Nanobody variants against a bacterial AbiEii/AbiGii family protein

The target is a bacterial nucleotidyl transferase of the AbiEii/AbiGii toxin family: MQEEVLAAFFRRERRFFVTGGAALAGFHLHHRRTADLDLFTTSADLDHADEALRAVAQELGGTIENKETAPTFRRRLVKRGKDRVMVDLVVDHTFQVDPEKQVFGDIRVDPPEEILANKLCALLSRSEIRDLVDVFALERAGYSVEDALPRAKRKDGAVTPGSLAWILSEIEIGDDASVPGDIPVPELRAFLQDLISRLGRLAYPTRSDDA

The starting binder is this nanobody, numbered sequentially along its chain: QVQLQESGGGLVQPGGSLRLSCAASGFTFSRHAMYWVRQAPEKGLEWVSTIVNRDGTTYYKDSVKGRFTVSRDNAKNTLYLQMNSLKPEDAAQYYCAKMGPYFKGSAEDLLSLAYRGQGTQVTVSS

All structures and binding outcomes here come from computed models of the complex, not from measurements.

Trial 1 makes the binder swaps His32Pro in CDR1 and Ser112Arg in CDR3. His32 hydrogen-bonds to target Asp156, while Ser112 only grazes target Ser125, Arg126 and Glu128. Is the pair a help, a hindrance or neither for binding?

Prediction: A help. This variant becomes the template, the best design so far, on which further swaps are made. Pro32 has no lasting contact, while Arg112 forms a salt bridge with target Glu128 despite the nearby target Arg130. The bridge may explain the gain, but neither swap is tested alone.

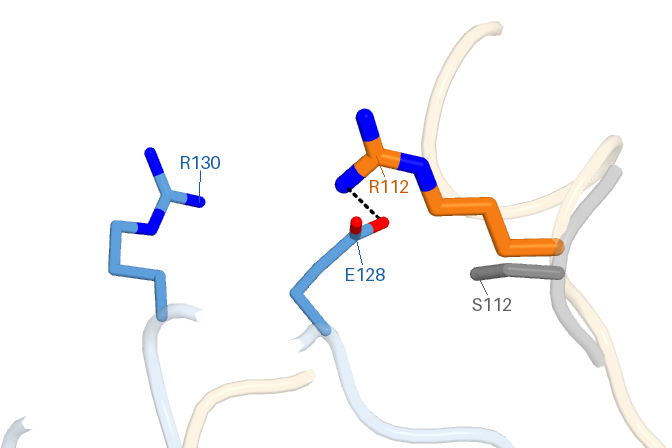
Ser112Arg near target Glu128 and Arg130, with the old side chain gray, the new one orange and target residues blue. Dashes in these pictures mark polar contacts in a single prediction; only those that persist from model to model count as bonds in the text.

Trial 2 makes Tyr102Ile in CDR3. The tyrosine hydrogen-bonds to target Thr19, Asn118 and the Gly20 backbone, and lies against Phe40 and Lys119. Does the variant show enhanced predicted affinity?

Prediction: No, greatly diminished. No reliable binding arrangement emerges, probably because isoleucine has neither the ring nor the hydroxyl that this partly polar site accommodates.

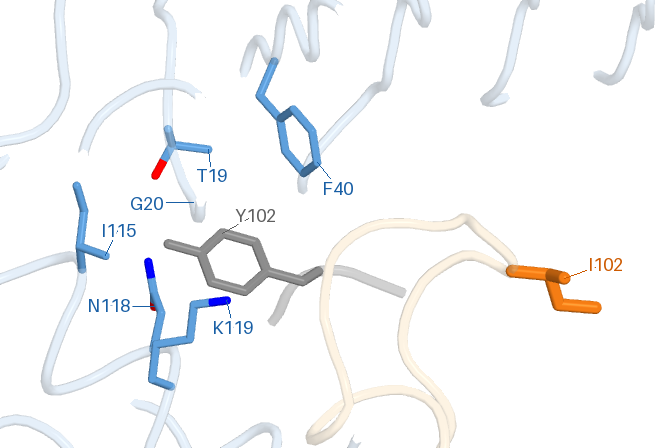
Tyr102Ile, overlaid on the template's pose, among target Thr19, Phe40 and Asn118.

Trial 3 combines Tyr59Ser in CDR2 with Ser106Phe in CDR3. Tyr59 rests on target Pro71, Thr72 and His93, hydrogen-bonding to the last, and Ser106 touches target Phe73. Is the variant expected to hold on more tightly?

Prediction: Seemingly not; its grip loosens sharply, and its placement is uncertain. Lost ring packing at 59, crowding at 106 or both could be responsible.

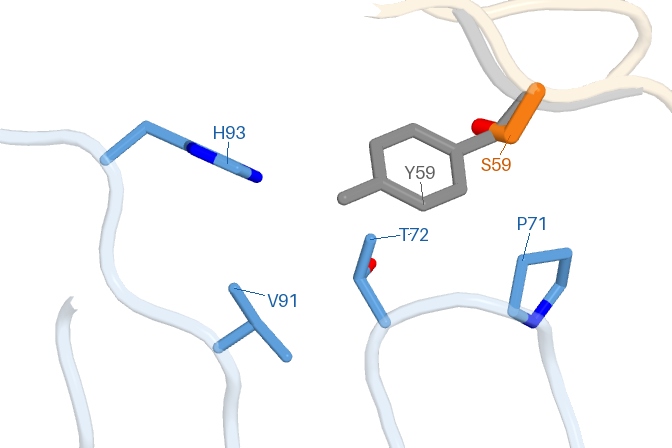
Tyr59Ser, overlaid on the template's pose, beside target Pro71, Thr72 and His93.

Trial 4 makes Tyr102Pro, replacing the ring that lies among target Thr19, Phe40 and Asn118. What is your verdict: help, hindrance or neither?

Prediction: A major hindrance, with no dependable docking. Proline cannot supply tyrosine's side-chain hydrogen bonds and may also distort CDR3.

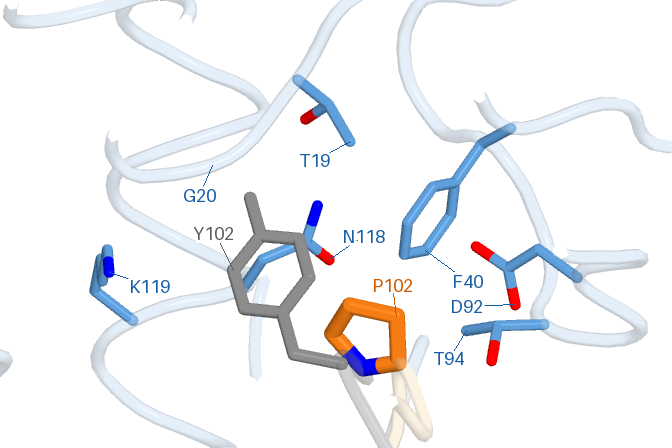
Tyr102Pro with target Thr19, Gly20, Phe40 and Asn118.

Trial 5 makes Ala114Arg in CDR3, where alanine touches only target Ser125. Is modelled affinity enhanced over the template?

Prediction: Yes, enhanced, and the swap joins the template. Arg114 hydrogen-bonds to the backbone of target Leu123, Ser125 and Arg126, and its packing extends to Ser127 and Ile167. A long hydrogen-bond donor plausibly suits the end of this target helix, where backbone carbonyls tend to be exposed.

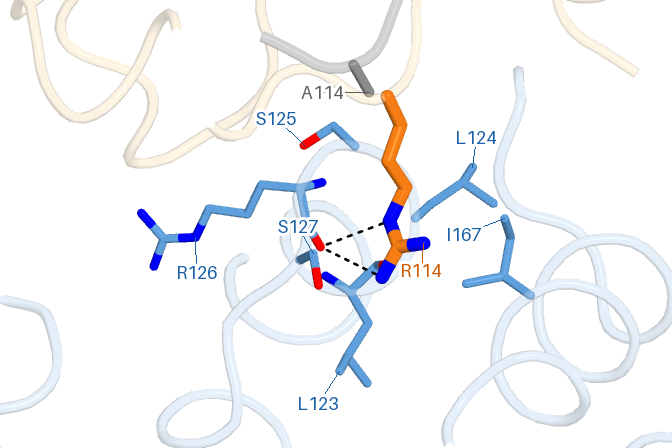
Ala114Arg beside target Leu123 through Ser127 and Ile167.

Trial 6 makes Arg112Pro at the binder's salt bridge to target Glu128. Should this variant hold the target more tightly?

Prediction: Seemingly not; its grip loosens greatly, and no convincing pose is found. Proline removes the charge and restricts the backbone, either of which could matter.

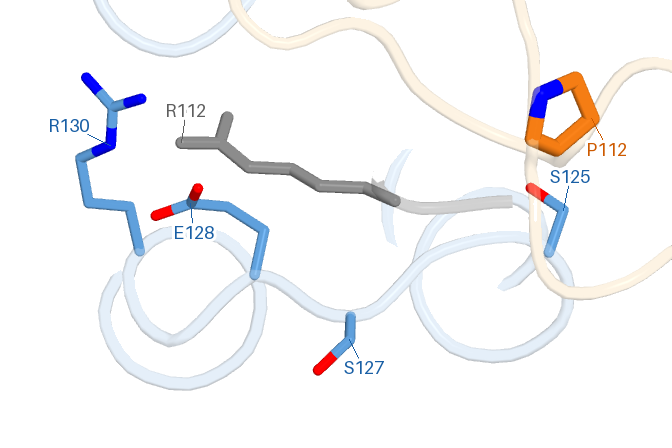
Arg112Pro, overlaid on the template's pose, near target Glu128 and Arg130.

Trial 7 pairs Val52Ser in CDR2 with Arg114Asn. Val52 touches target His93, and Arg114 engages the target backbone around Ser125 and reaches Ile167. Do the swaps help binding, hinder it or neither?

Prediction: Neither, really, so the template stays. Ser52 adds a hydrogen bond to the target His93 backbone. Asn114 bonds to the backbone of target Leu124 and Ser125 but packs only against Ser125. The swaps could both be neutral, or they could cancel.

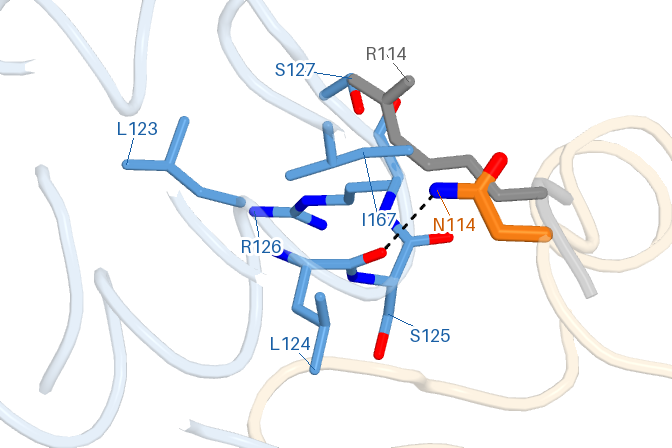
Arg114Asn beside target Leu124, Ser125 and Ile167.

Trial 8 combines Tyr59Phe and Tyr102Arg. Tyr59 hydrogen-bonds to target His93, and Tyr102 to target Thr19 and Asn118, among others. Does computed affinity rise?

Prediction: No, it falls steeply. Phe59 still touches target Thr72 and His93 but loses the hydrogen bond. Arg102 forms salt bridges with target Asp92 and Asp110, yet sits near the like charges of target Lys101 and Lys155. The bridges apparently cannot replace what the tyrosines provide, though the cost cannot be divided between the swaps.

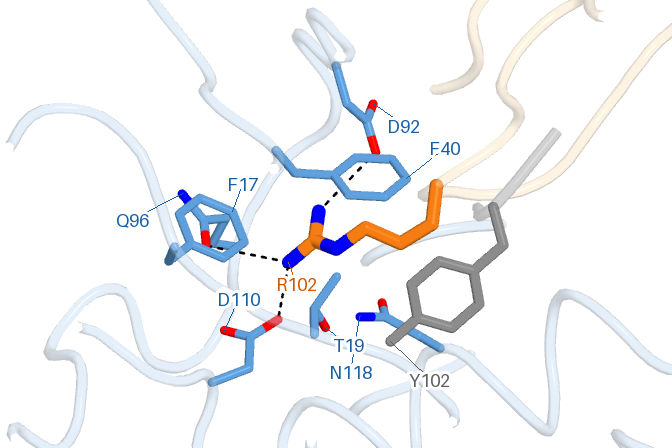
Tyr102Arg among target Phe40, Asp92, Asp110 and Asn118.

Trial 9 combines Val52Ser, at the contact with target His93, and Arg112Gly, at the bridge to target Glu128. Is a tighter hold expected?

Prediction: Seemingly not; the grip loosens. The binder adopts a different pose, with Ser52 bonded to the target His93 backbone and Gly112 making no stable contact. The missing salt bridge is a likely cause.

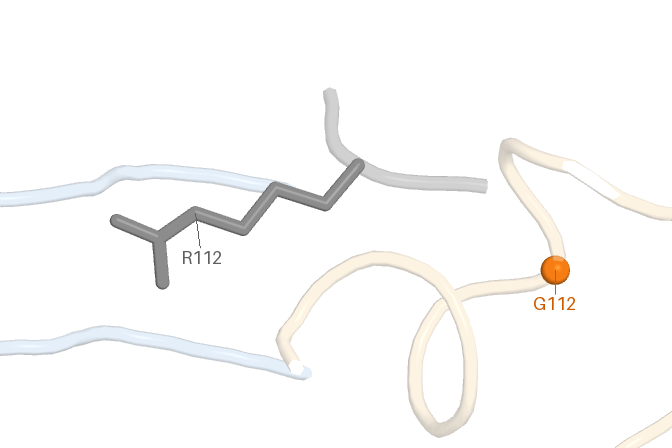
Arg112Gly, with the template overlaid on the variant's pose and no target residue near enough to draw.

Trial 10 makes Pro101Phe and Glu108Trp in CDR3. Pro101 nestles against target Thr94, Asn118 and Cys121, while Glu108 forms a salt bridge with target Arg75. Would you call this a help, a hindrance or neither?

Prediction: A severe hindrance, leaving the binder without a trustworthy placement. The large rings may not fit, and losing proline's rigidity or glutamate's charge could add to the cost.

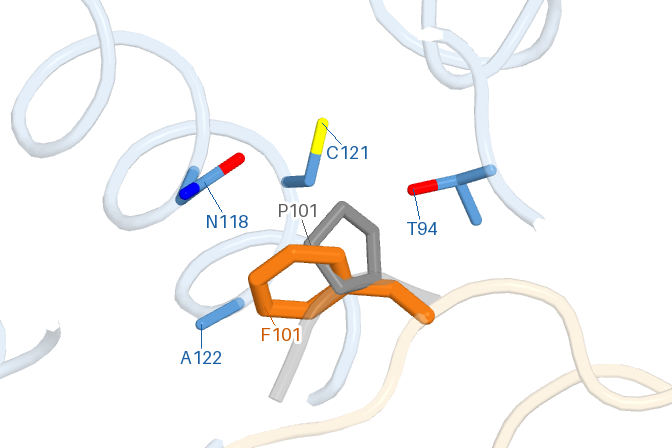
Pro101Phe with target Thr94, Asn118, Cys121 and Ala122.

Trial 11 makes Ser106Tyr, where serine meets Phe73 on a target strand. Is predicted affinity enhanced?

Prediction: No, greatly diminished. Tyr106 touches target Phe73 and Arg75, but binder Tyr59, Tyr102 and Ala107 lose hydrogen bonds to target His93, Arg126 and Glu68, respectively. The ring may nudge the binder out of position, which would also fit the result with phenylalanine in trial 3.

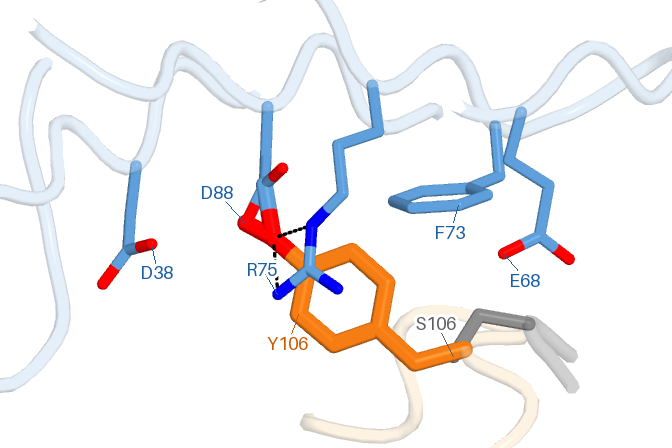
Ser106Tyr near target Glu68, Phe73 and Arg75.

Trial 12 makes Arg112Gly alone, replacing the partner of target Glu128. Does the modelled variant hold on more tightly?

Prediction: Seemingly not; its grip loosens greatly, with no well-defined pose. Since flexible glycine and rigid proline both fare badly, losing the arginine is the simplest explanation.

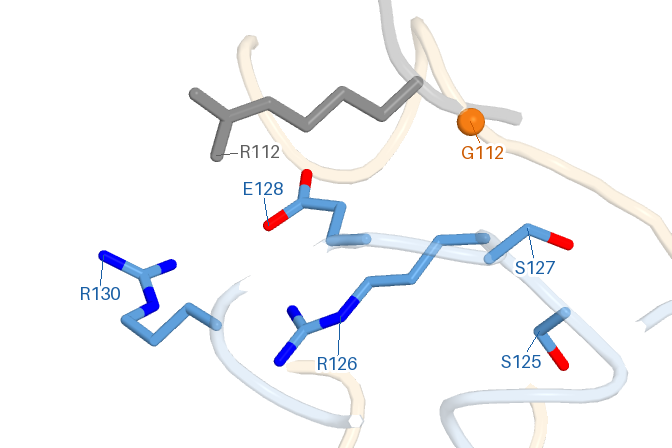
Arg112Gly near target Ser125, Glu128 and Arg130.

Trial 13 makes Arg31Trp in CDR1, where arginine hydrogen-bonds to the backbone of target Arg154. Is it a help, a hindrance or neither?

Prediction: Neither, really, and the swap is not kept. Trp31 leans on target Asp156 instead, perhaps trading one modest contact for another.

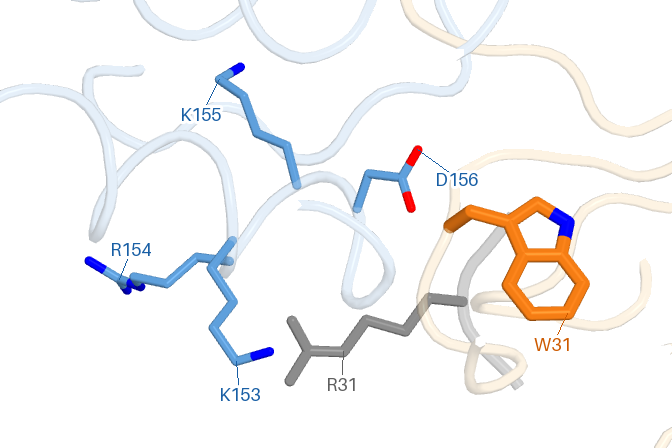
Arg31Trp beside target Lys153 through Asp156.

Trial 14 makes Gly100Ile in CDR3, where glycine just brushes target Ser125. Does the variant show enhanced computed affinity?

Prediction: No, diminished. Ile100 presses against Ser125, but binder Tyr102 loses hydrogen bonds to target Asn118 and Arg126. A branched side chain here probably disturbs the loop that positions the tyrosine.

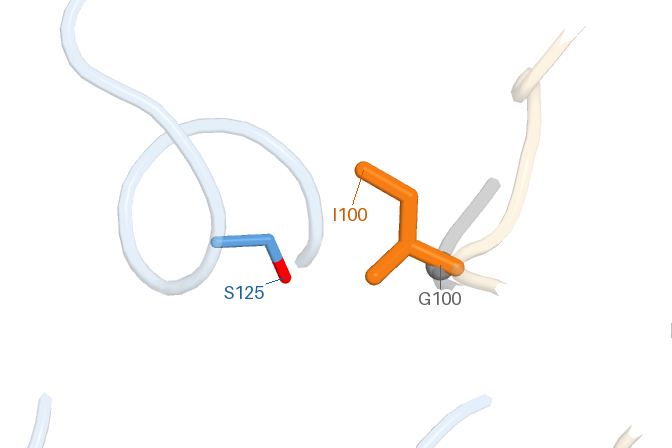
Gly100Ile beside target Ser125.

Trial 15 makes Val52Ser alone, replacing the valine that rests on target His93. Is the variant expected to grip more tightly?

Prediction: Seemingly yes, by a wide margin, and it becomes the template. Ser52 keeps the contact and hydrogen-bonds to the His93 backbone, while binder Thr28 gains a backbone bond to target Gly157, though some contacts elsewhere are lost. A small hydroxyl group likely suits this target loop. Trial 7 differs only in having Asn114, so giving up Arg114 apparently cancels the benefit there.

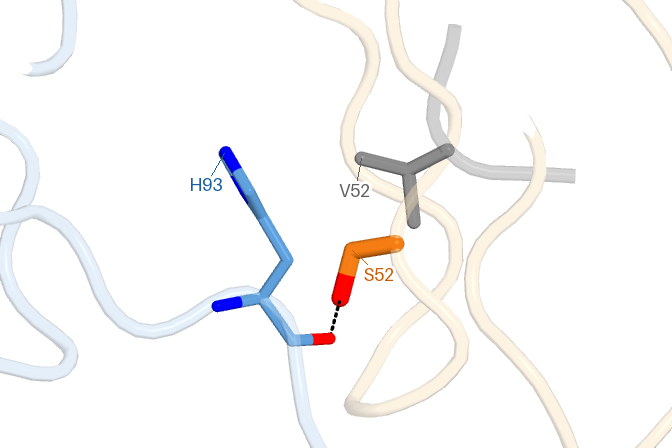
Val52Ser beside target His93.

Trial 16 combines Tyr59Arg and Ser106Asp. Tyr59 now lies against target Thr72, Val91 and His93, and Ser106 against target Phe73. What is your verdict on this pair?

Prediction: A large hindrance, with no credible arrangement of the complex. Both swaps put charge against partly nonpolar surfaces, so either could be at fault.

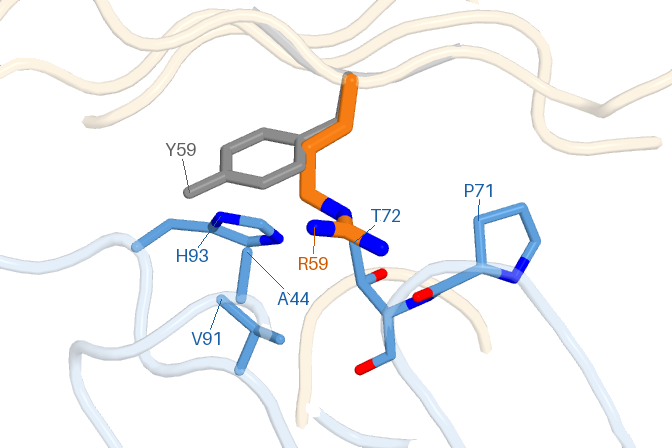
Tyr59Arg, overlaid on the template's pose, near target Thr72, Val91 and His93.

Trial 17 makes Pro101Glu, where proline contacts target Thr94, Asn118, Cys121 and Lys155. Is predicted affinity enhanced over the template?

Prediction: No, greatly diminished. Glu101 gains a hydrogen bond to target Thr94 and a salt bridge with Lys155, but lies near target Asp92. Repulsion, the cost of burying a charge and a looser loop may outweigh those gains.

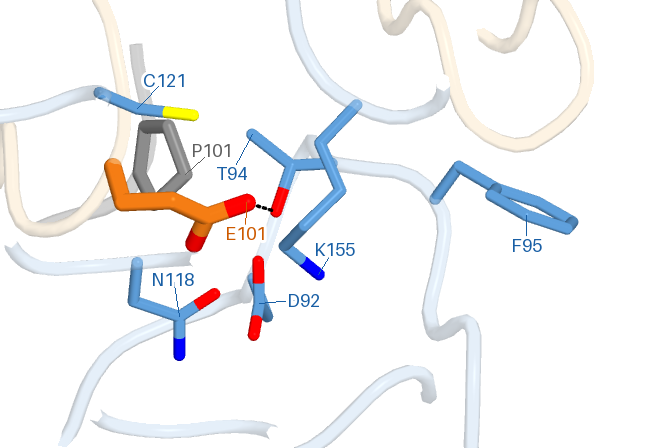
Pro101Glu among target Asp92, Thr94 and Lys155.

The best design overall comes from trial 15. It carries His32Pro, Val52Ser, Ser112Arg and Ala114Arg, and is predicted to bind far better than the start, with a confidently modelled interface: QVQLQESGGGLVQPGGSLRLSCAASGFTFSRPAMYWVRQAPEKGLEWVSTISNRDGTTYYKDSVKGRFTVSRDNAKNTLYLQMNSLKPEDAAQYYCAKMGPYFKGSAEDLLRLRYRGQGTQVTVSS

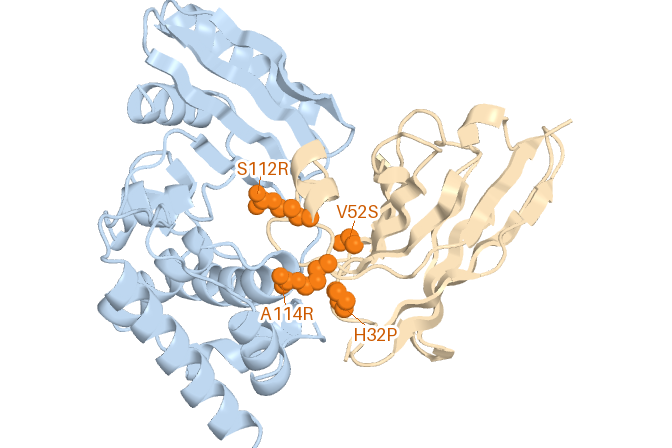
The final complex, with the target pale blue, the binder pale orange and side chains that differ from the start as orange spheres.

Against this target, the predictions favor a binder whose CDR3 places Tyr102 among target Thr19, Phe40 and Asn118, with Gly100 and Pro101 probably shaping the loop. They favor Arg112 opposite target Glu128 and a long donor, Arg114, along the target backbone near Ser125. In CDR2, they favor small, polar Ser52 beside target His93. Binder Tyr59 looks worth keeping, although it is only changed alongside other swaps. Binder Lys104 bridges to target Asp38 and Asp88 but is untested, the contribution of binder Pro32 is unresolved, and position 31 tolerates tryptophan.

The predictions disfavor replacing binder Tyr102 or Arg112, shortening Arg114, adding bulk at 100 or 106, and putting a negative charge at 101. New contacts, even salt bridges, seem a poor trade when they displace those already holding the modelled interface together.